# Designing a nanobody against the RCK domain of BF1818

The target is the RCK C-terminal domain of BF1818, an uncharacterized transporter from Bacteroides fragilis.

Target sequence: KEDIDWNAIDSQLISQRIVVTRPELNGKKLGALRLRNHYGINISRVYRSGVQLLATPELTLQLGDRLTVVGEAAAIQNVEKVLGN

Starting nanobody (VHH, 122 residues): QLQLVESGGGLVQAGGSLRLSCTASGFTYRMGWFRQGPGKEREFVASINWSGGSIYYADSVKGRFTISRDNAKNTLYLQMNSLKSEDTAVYYCATPRLVIYGTIVRLGDTYWGKGTRVTVSS

Structure prediction before any mutation:
């Protein structure tokens, strides 16, 4: 199948790191936050104590986790309020 | 692996309407519809970003087709009105893979559905 240059079809996605700082998130599963469906963002990476963890729905979050978040800028701003920064 | 499944194709008389659906198995940002008519190359039909704020149509379908999406259902739609015989094609749902370079996100290789056939009769 031929490649399509999607970048010629304008789209503004960015990637930003957000630190988990809200105490109530400690121990919650990443999937339970439903970030994709509620905020239109995706978590591409999770770092904990310098180690990269798989960003699966079953990952149990801890305070201090650094999440690499992909989405439109406005969506990322909304997610920052949920995660703490 | 991300999967895209189209549905809603069929036989319809010219001047009629049809609505196509495409369900994605996971999160998508920009999605689009493409089509391939008999003996022709695949061509762009329409695309939409996640929020619906950025929509593009091929000139041949402007005013007749409407792209939309339901993000809660991971579903893309194409409402096709005022159908013409030249709209006869296999319609494909598509979305690009994301490529991340630090804070920069580019759109890369395309994930394709298997297609749904639309036939417009006179």
């Amino acid at each position: 199948k031929e490649d399509i240059d999607w970048n010629a079809i304008d789209s503004q996605l960015i990637s930003q790191r957000i630190v988990v700082t809200r105490p109530e998130l400690n121990g919650k599963k990443l999937g339970a936050l439903r970030l994709r469906n509620h905020y239109g963002i995706n978590i591409s990476r999770v770092y904990r104590s310098g180690v990269q963890l798989l960003a699966t729905p079953e990952l149990t979050l801890q305070l201090g986790d650094r999440l690499t978040v992909v989405g439109e800028a406005a969506a990322i701003q909304n997610v920052e309020k949920v995660l703490g920064n | 692996q991300l999967q895209l499944v189209e549905s809603g194709g069929g036989l319809v008389q010219a001047g009629g309407s049809l609505r196509l659906s495409c369900t994605a198995s996971g999160f998508t940002y920009r999605m689009g519809w493409f089509r391939q008519g008999p003996g022709k190359e695949r061509e762009f039909v329409a695309s939409i970003n996640w929020s619906g704020g950025s929509i593009y149509y091929a000139d041949s379908v402007k005013g007749r087709f409407t792209i939309s999406r339901d993000n809660a259902k991971n579903t893309l739609y194409l409402q096709m009105n005022s159908l013409k015989s030249e709209d006869t094609a296999v319609y494909y749902c598509a979305t690009p893979r994301l490529v991340i370079y630090g804070t920069i996100v580019r759109l890369g290789d395309t994930y394709w559905g298997k297609g749904t056939r639309v036939t417009v009769s006179s």

The target's site includes helical residues such as W6, N7, I9, D10 and R36, strand residues such as L13, S15, S44, R45, V70 and E72, and a loop containing G40 and I41. Numbering runs sequentially along each chain and follows no antibody scheme.

All structures here are modelled, so every binding effect is a prediction rather than a measurement. Mutations are always in the nanobody, and each candidate is compared with its parent, the best design so far.

## 1. I100→E

Is the I100→E variant worth synthesizing for tighter binding? Probably not; predicted binding looks unchanged, and the starting design remains the parent.

Isoleucine rests against target V70. Glutamate keeps that contact, adding hydrogen bonds to target S15 and S44 and a salt bridge to R45. The cost of stripping water from a charged group may offset these gains.

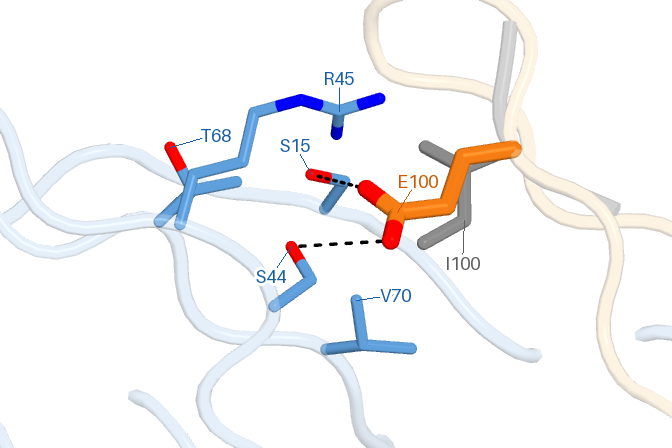
I100→E, with the old side chain in gray, the new one in orange and target S15, S44, R45, T68 and V70 in blue. The close-ups each come from a single predicted structure, whose polar contacts are dashed; the text goes by what most predictions agree on, which may be fewer bonds.

## 2. T103→G, R106→K, T110→I

If the parent acquires T103→G, R106→K and T110→I, which way does binding move? Probably nowhere; the prediction stays flat.

In the parent, T103 pairs its backbone with that of target S15, R106 touches target N7, and T110 lies against and hydrogen-bonds to target W6. The candidate cannot be placed reliably, so its contacts are unknown.

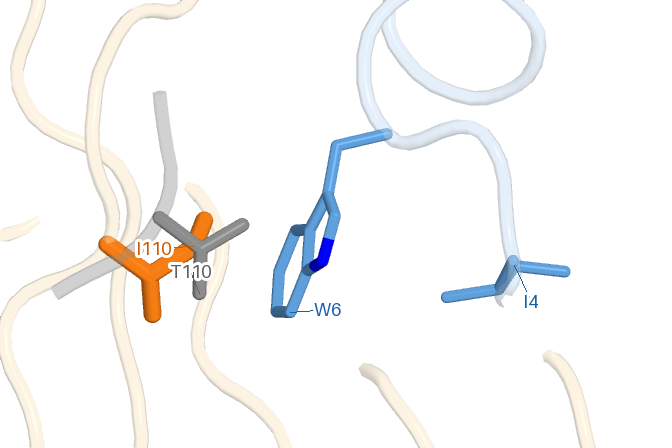
T110→I beside target I4 and W6.

## 3. R30→Y, N49→S, I100→E

Do R30→Y, N49→S and I100→E strengthen binding? No, modelled binding stays about the same.

Tyrosine keeps arginine's contacts with target W6 and I9 and adds hydrogen bonds to D10 and the I9 backbone. The shorter serine loses asparagine's hydrogen bond to target E72, while glutamate again engages target S15, S44 and R45. Gains and losses may cancel.

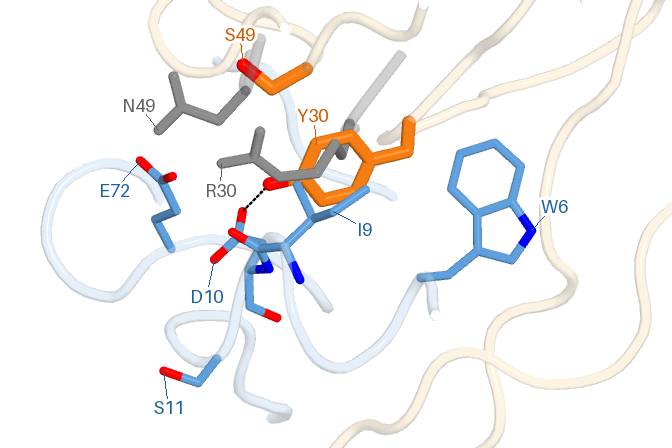
R30→Y and N49→S with target W6, I9, D10, S11 and E72.

## 4. R106→K

Is R106→K worth making if the goal is a tighter complex? Probably not; computed binding matches the parent's.

Arginine leans on target N7, which lysine only grazes. The positive charge is preserved, and the result suggests that this contact contributes little.

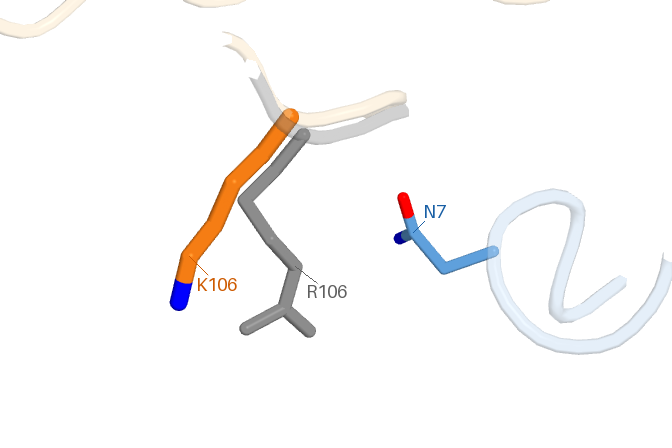
R106→K next to target N7.

## 5. R30→Y, I100→E, L107→P

Suppose the parent takes on R30→Y, I100→E and L107→P: where does binding go? It is expected to stay level.

Tyrosine keeps target W6 but trades I9 for D10, S11 and L13, and glutamate repeats its polar contacts. Proline, like leucine, touches target W6 and N7, but the backbone hydrogen bond to N7 disappears, consistent with proline lacking an amide hydrogen.

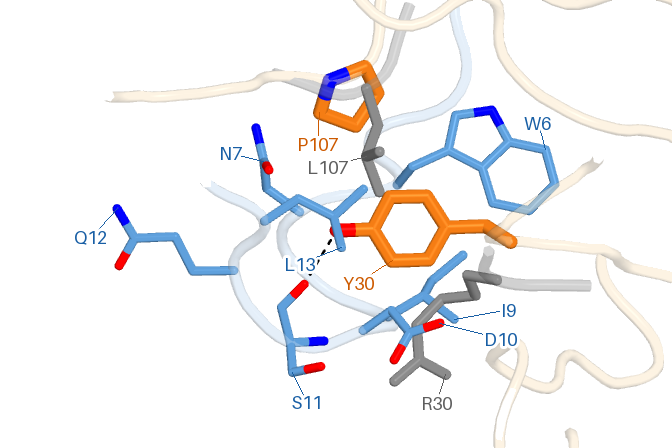
R30→Y and L107→P among target W6, N7, D10, S11 and L13.

## 6. T103→S

Does T103→S strengthen binding? No, the prediction is about the same.

Both residues form a backbone-to-backbone hydrogen bond with target S15. That bond needs no particular side chain, which probably makes threonine's methyl group dispensable.

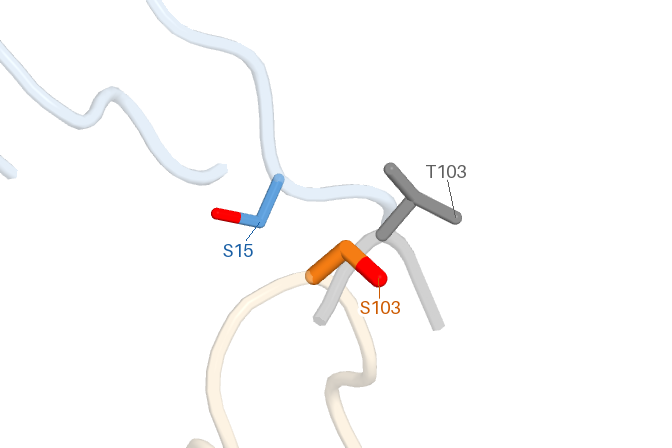
T103→S alongside target S15.

## 7. W50→T

Does W50→T merit synthesis for tighter binding? Probably not; modelled binding looks unchanged.

Tryptophan lies against target Y39 and G40, whereas the small threonine just brushes G40 and E72. The large ring seems to supply little in this parent.

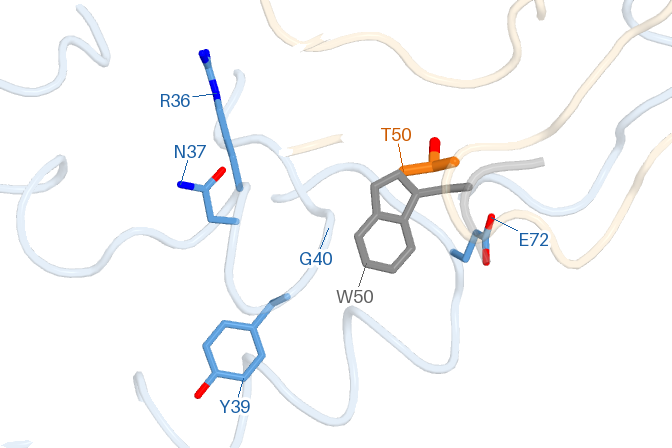
W50→T near target Y39, G40 and E72.

## 8. F27→D, R106→T, T110→L

If the parent acquires F27→D, R106→T and T110→L, which direction does binding take? Downward, according to the prediction, so the parent stays.

The parent's F27 sits against target R36, G40, I41 and N42, while its R106 and T110 meet target N7 and W6, respectively. Replacing a broad ring with a small charged group is a plausible cause, but the new arrangement is uncertain and no mutation is isolated.

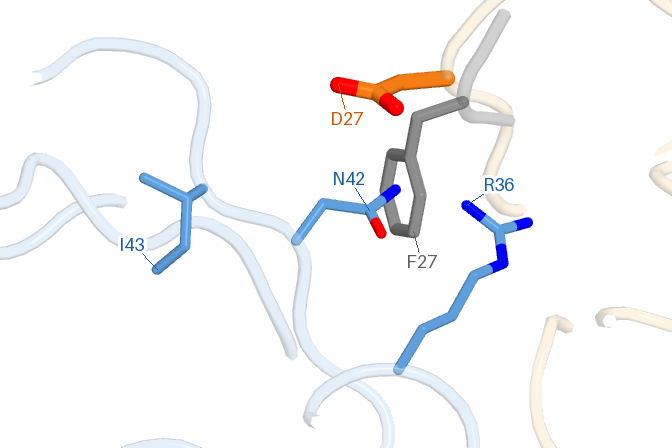
F27→D near target R36, N42 and I43, with the old binder overlaid on the new pose.

## 9. I100→F

Does I100→F tighten the nanobody's hold? No, computed binding stays about the same.

Isoleucine contacts target V70, and phenylalanine offers a larger hydrophobic surface. The modelled complex is too uncertain to show whether the ring finds a partner.

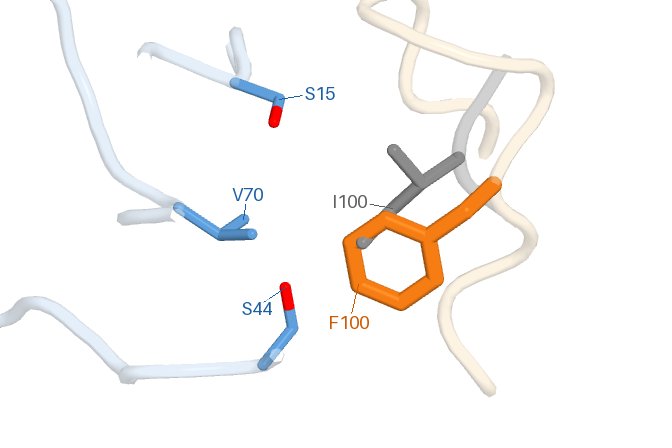
I100→F with target S15, S44 and V70.

## 10. P96→A

Is P96→A worth synthesizing to gain affinity? Probably not; no real change is predicted.

Proline rests on target W6. Alanine is smaller and frees the backbone, but without a dependable structure, contacts cannot explain the result.

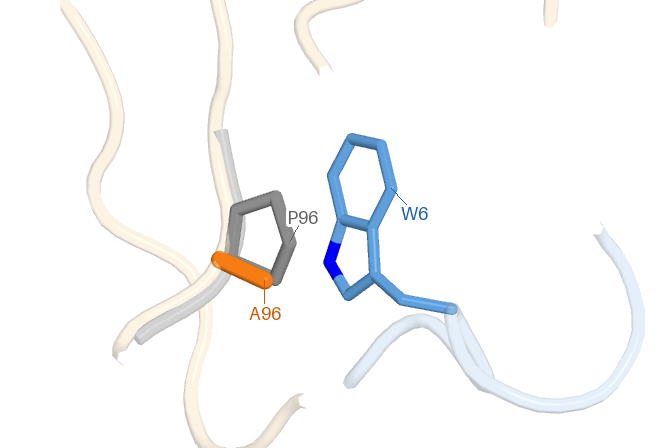
P96→A beside target W6.

## 11. V105→L

Were the parent to carry V105→L, how would binding shift? Probably not at all; the prediction is flat.

Valine touches target L13, I14, S15 and V70, and leucine keeps all but S15. Binder G102 and T103 lose their backbone hydrogen bonds to target S15, while binder R30 gains contact with target S11 and L13. A slightly larger side chain appears to fit, with some rearrangement.

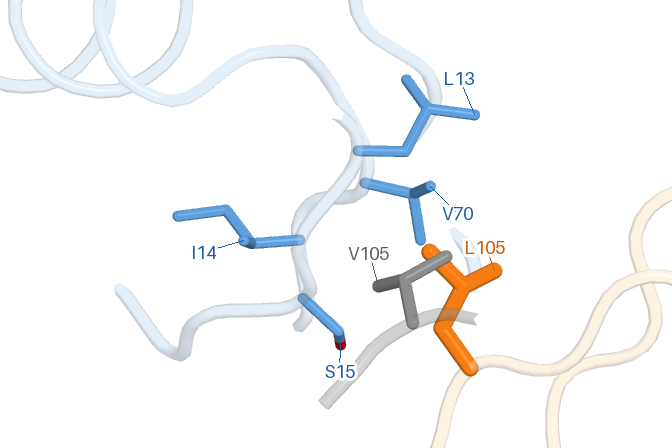
V105→L against target L13, I14, S15 and V70.

## 12. T103→G

Does T103→G strengthen binding? No, it is expected to stay about the same.

Glycine could in principle keep threonine's backbone bond to target S15, although this candidate's placement is unresolved. Together with the serine result, this suggests that the side chain matters little.

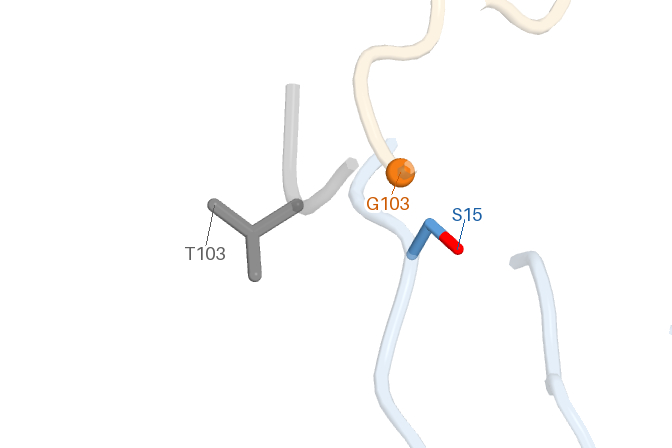
T103→G next to target S15.

## 13. F27→E, Y56→W, V105→I

Is a variant with F27→E, Y56→W and V105→I worth making for tighter binding? No, it is predicted to bind worse, and the starting design is still the parent.

Before mutation, binder F27 covers the target patch around G40, binder Y56 touches target I9, and binder V105 meets the target strands. The new contacts cannot be trusted. Both candidates with an acid at position 27 fare worse, which hints at a need for the ring, but both carry other mutations.

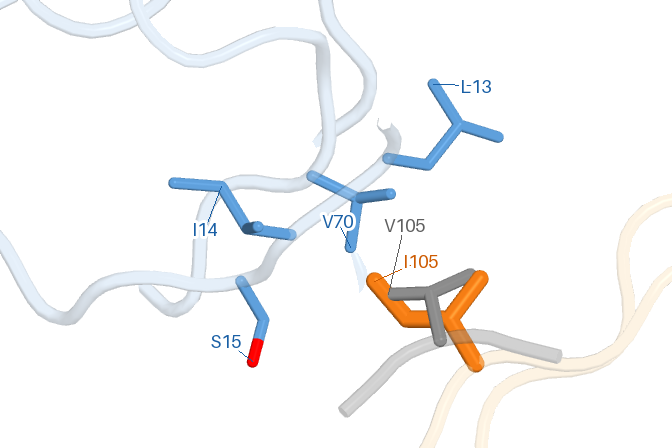
V105→I with target L13, I14, S15 and V70.

## 14. F27→W, I100→E, T110→I

If the parent acquires F27→W, I100→E and T110→I, which way does binding move? Upward, by a large predicted margin. This candidate becomes the parent.

Tryptophan keeps phenylalanine's contacts with target R36, G40, I41 and N42 and adds a hydrogen bond to the R36 backbone; unlike phenylalanine, its ring carries a donor. Glutamate retains target V70, hydrogen-bonds to S15 and S44 and pairs with the positive R45. Isoleucine gives up threonine's hydrogen bond to target W6 but stays against it.

F27→W is tempting to credit, since the other mutations appear earlier without benefit. It is never tested alone, however, so the gain belongs to the combination.

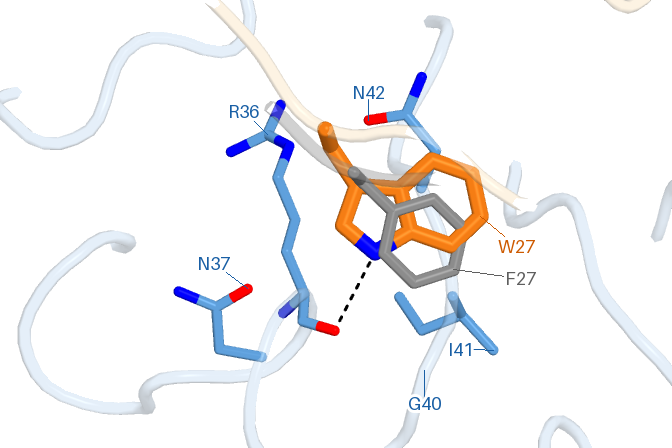
F27→W with target R36, N37, G40, I41 and N42.

## 15. L107→Y

Does L107→Y strengthen binding? Yes, predicted binding improves, and the mutation is carried forward.

Leucine contacts target W6, N7 and D10 and hydrogen-bonds to N7 through its backbone. Tyrosine preserves all this, reaches target L13 and adds a hydrogen bond to D10. A ring tipped with a hydroxyl seems well suited to this mix of hydrophobic and acidic neighbours.

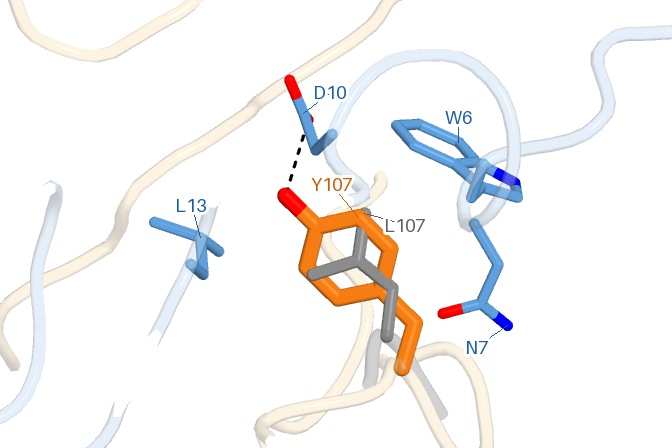
L107→Y among target W6, N7, D10 and L13.

## 16. I110→G

Is I110→G worth synthesizing for a tighter complex? No, it is expected to bind worse, so the parent keeps I110.

Isoleucine lies against target W6, whereas glycine makes no lasting contact. Binder Y29 and R30 also lose their packing against target D10. Lost hydrophobic surface, a looser backbone or both could be responsible.

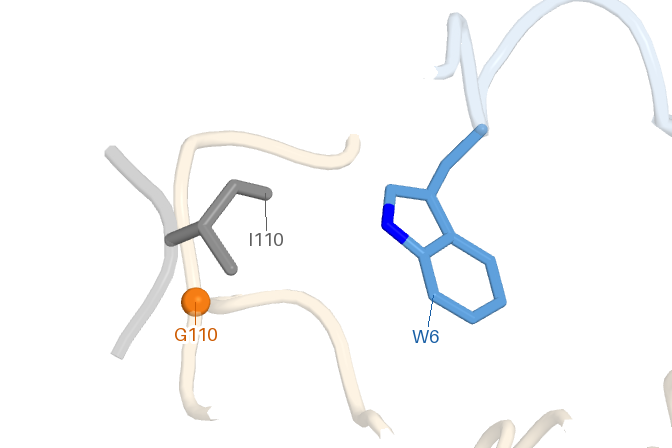
I110→G near target W6.

## 17. Y29→F

Suppose the parent takes on Y29→F: where does binding go? Probably nowhere; computed binding is level, and the parent keeps Y29.

Both rings touch target D10, L13 and E72. Removing the hydroxyl eliminates hydrogen bonds to target Q12 and E72, which may be worth little more than the bonds to water that replace them.

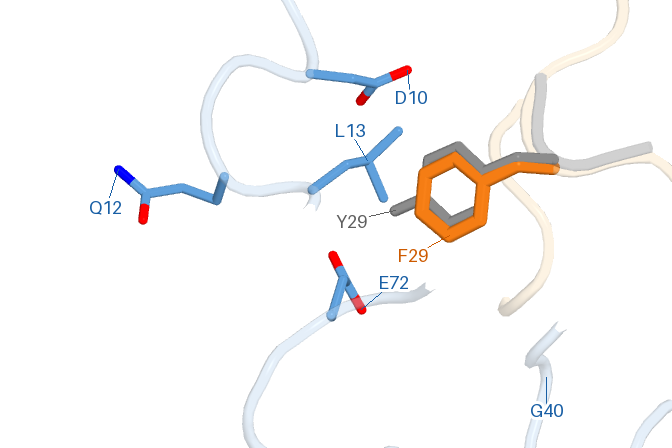
Y29→F with target D10, Q12, L13 and E72.

## 18. G32→L

Does G32→L tighten the nanobody's hold? Yes, modelled binding is stronger, and this candidate becomes the parent.

Glycine scarcely reaches target W6, while leucine settles against it, plausibly filling a gap beside the ring. The surroundings shift too: binder F44, S47 and Y56 gain contact with target W6, and binder F34 loses it. The benefit may come from this wider repacking as well as from leucine itself.

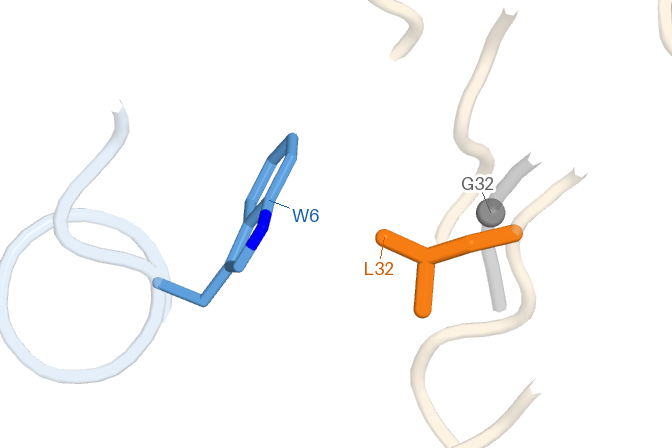
G32→L beside target W6.

## 19. V105→W

Does V105→W merit synthesis for tighter binding? No, predicted binding is weaker, so the parent keeps V105.

Tryptophan retains valine's contacts with target L13, I14 and V70 and adds hydrogen bonds to Q12, L13 and S15. Elsewhere, binder W27 loses target G40 and its bond to the I41 backbone, and binder Y29 loses target D10. Since leucine is tolerated in an earlier parent, the much bulkier ring may be pushing the nanobody out of position.

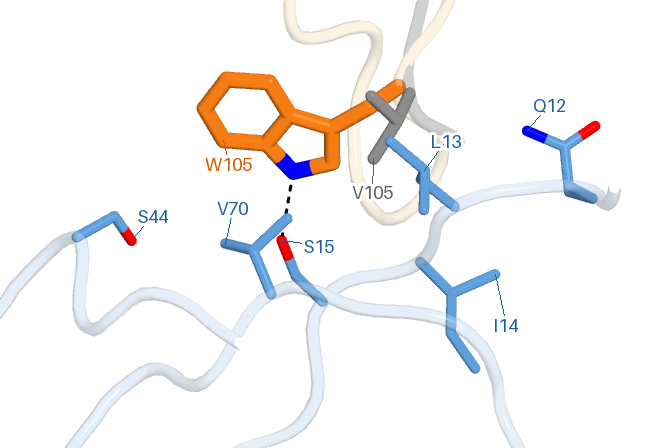
V105→W with target Q12, L13, I14, S15 and V70.

## What this target wants from a binder

The best design is candidate 18, carrying F27→W, G32→L, I100→E, L107→Y and T110→I. It is predicted to bind far better than the starting nanobody, and its interface is modelled with confidence.

Final sequence: QLQLVESGGGLVQAGGSLRLSCTASGWTYRMLWFRQGPGKEREFVASINWSGGSIYYADSVKGRFTISRDNAKNTLYLQMNSLKSEDTAVYYCATPRLVEYGTIVRYGDIYWGKGTRVTVSS

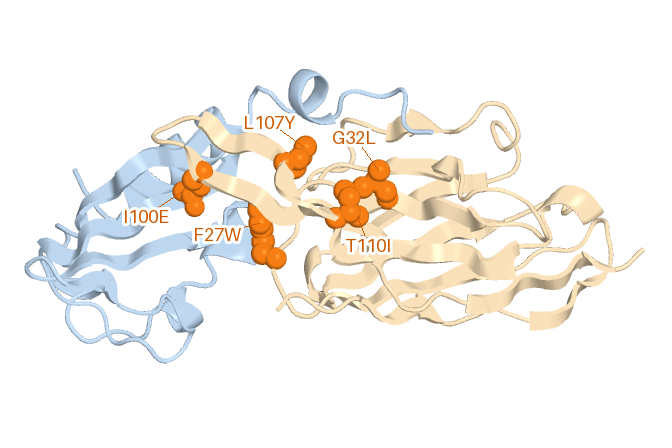
The final complex, with the target in pale blue, the binder in pale orange and side chains that differ from the start as orange spheres.

The predictions favor hydrophobic enclosure of target W6, which binder R30, L32, F44, S47, Y56 and Y107 surround. The clearest evidence is for leucine at position 32 and for tyrosine at 107, which also hydrogen-bonds to target D10, because each helps as a single mutation. Isoleucine is favored over glycine at 110, although it is not among the final model's contacts.

Elsewhere, the predictions favor a large aromatic at binder position 27, against target R36 and G40 to N42, together with glutamate at 100, facing target S15, S44 and R45. Their support comes from a combination that includes I110, and glutamate alone brings no predicted gain. Along the target strands, binder position 105 suits a modest aliphatic side chain, while 103 bonds through its backbone and tolerates smaller residues.

The predictions argue against tryptophan at 105, glycine at 110 and, less certainly, acids at 27. Extra hydrogen bonds are an unreliable guide on their own: the favored designs add close packing while keeping the nanobody seated across the rest of the site.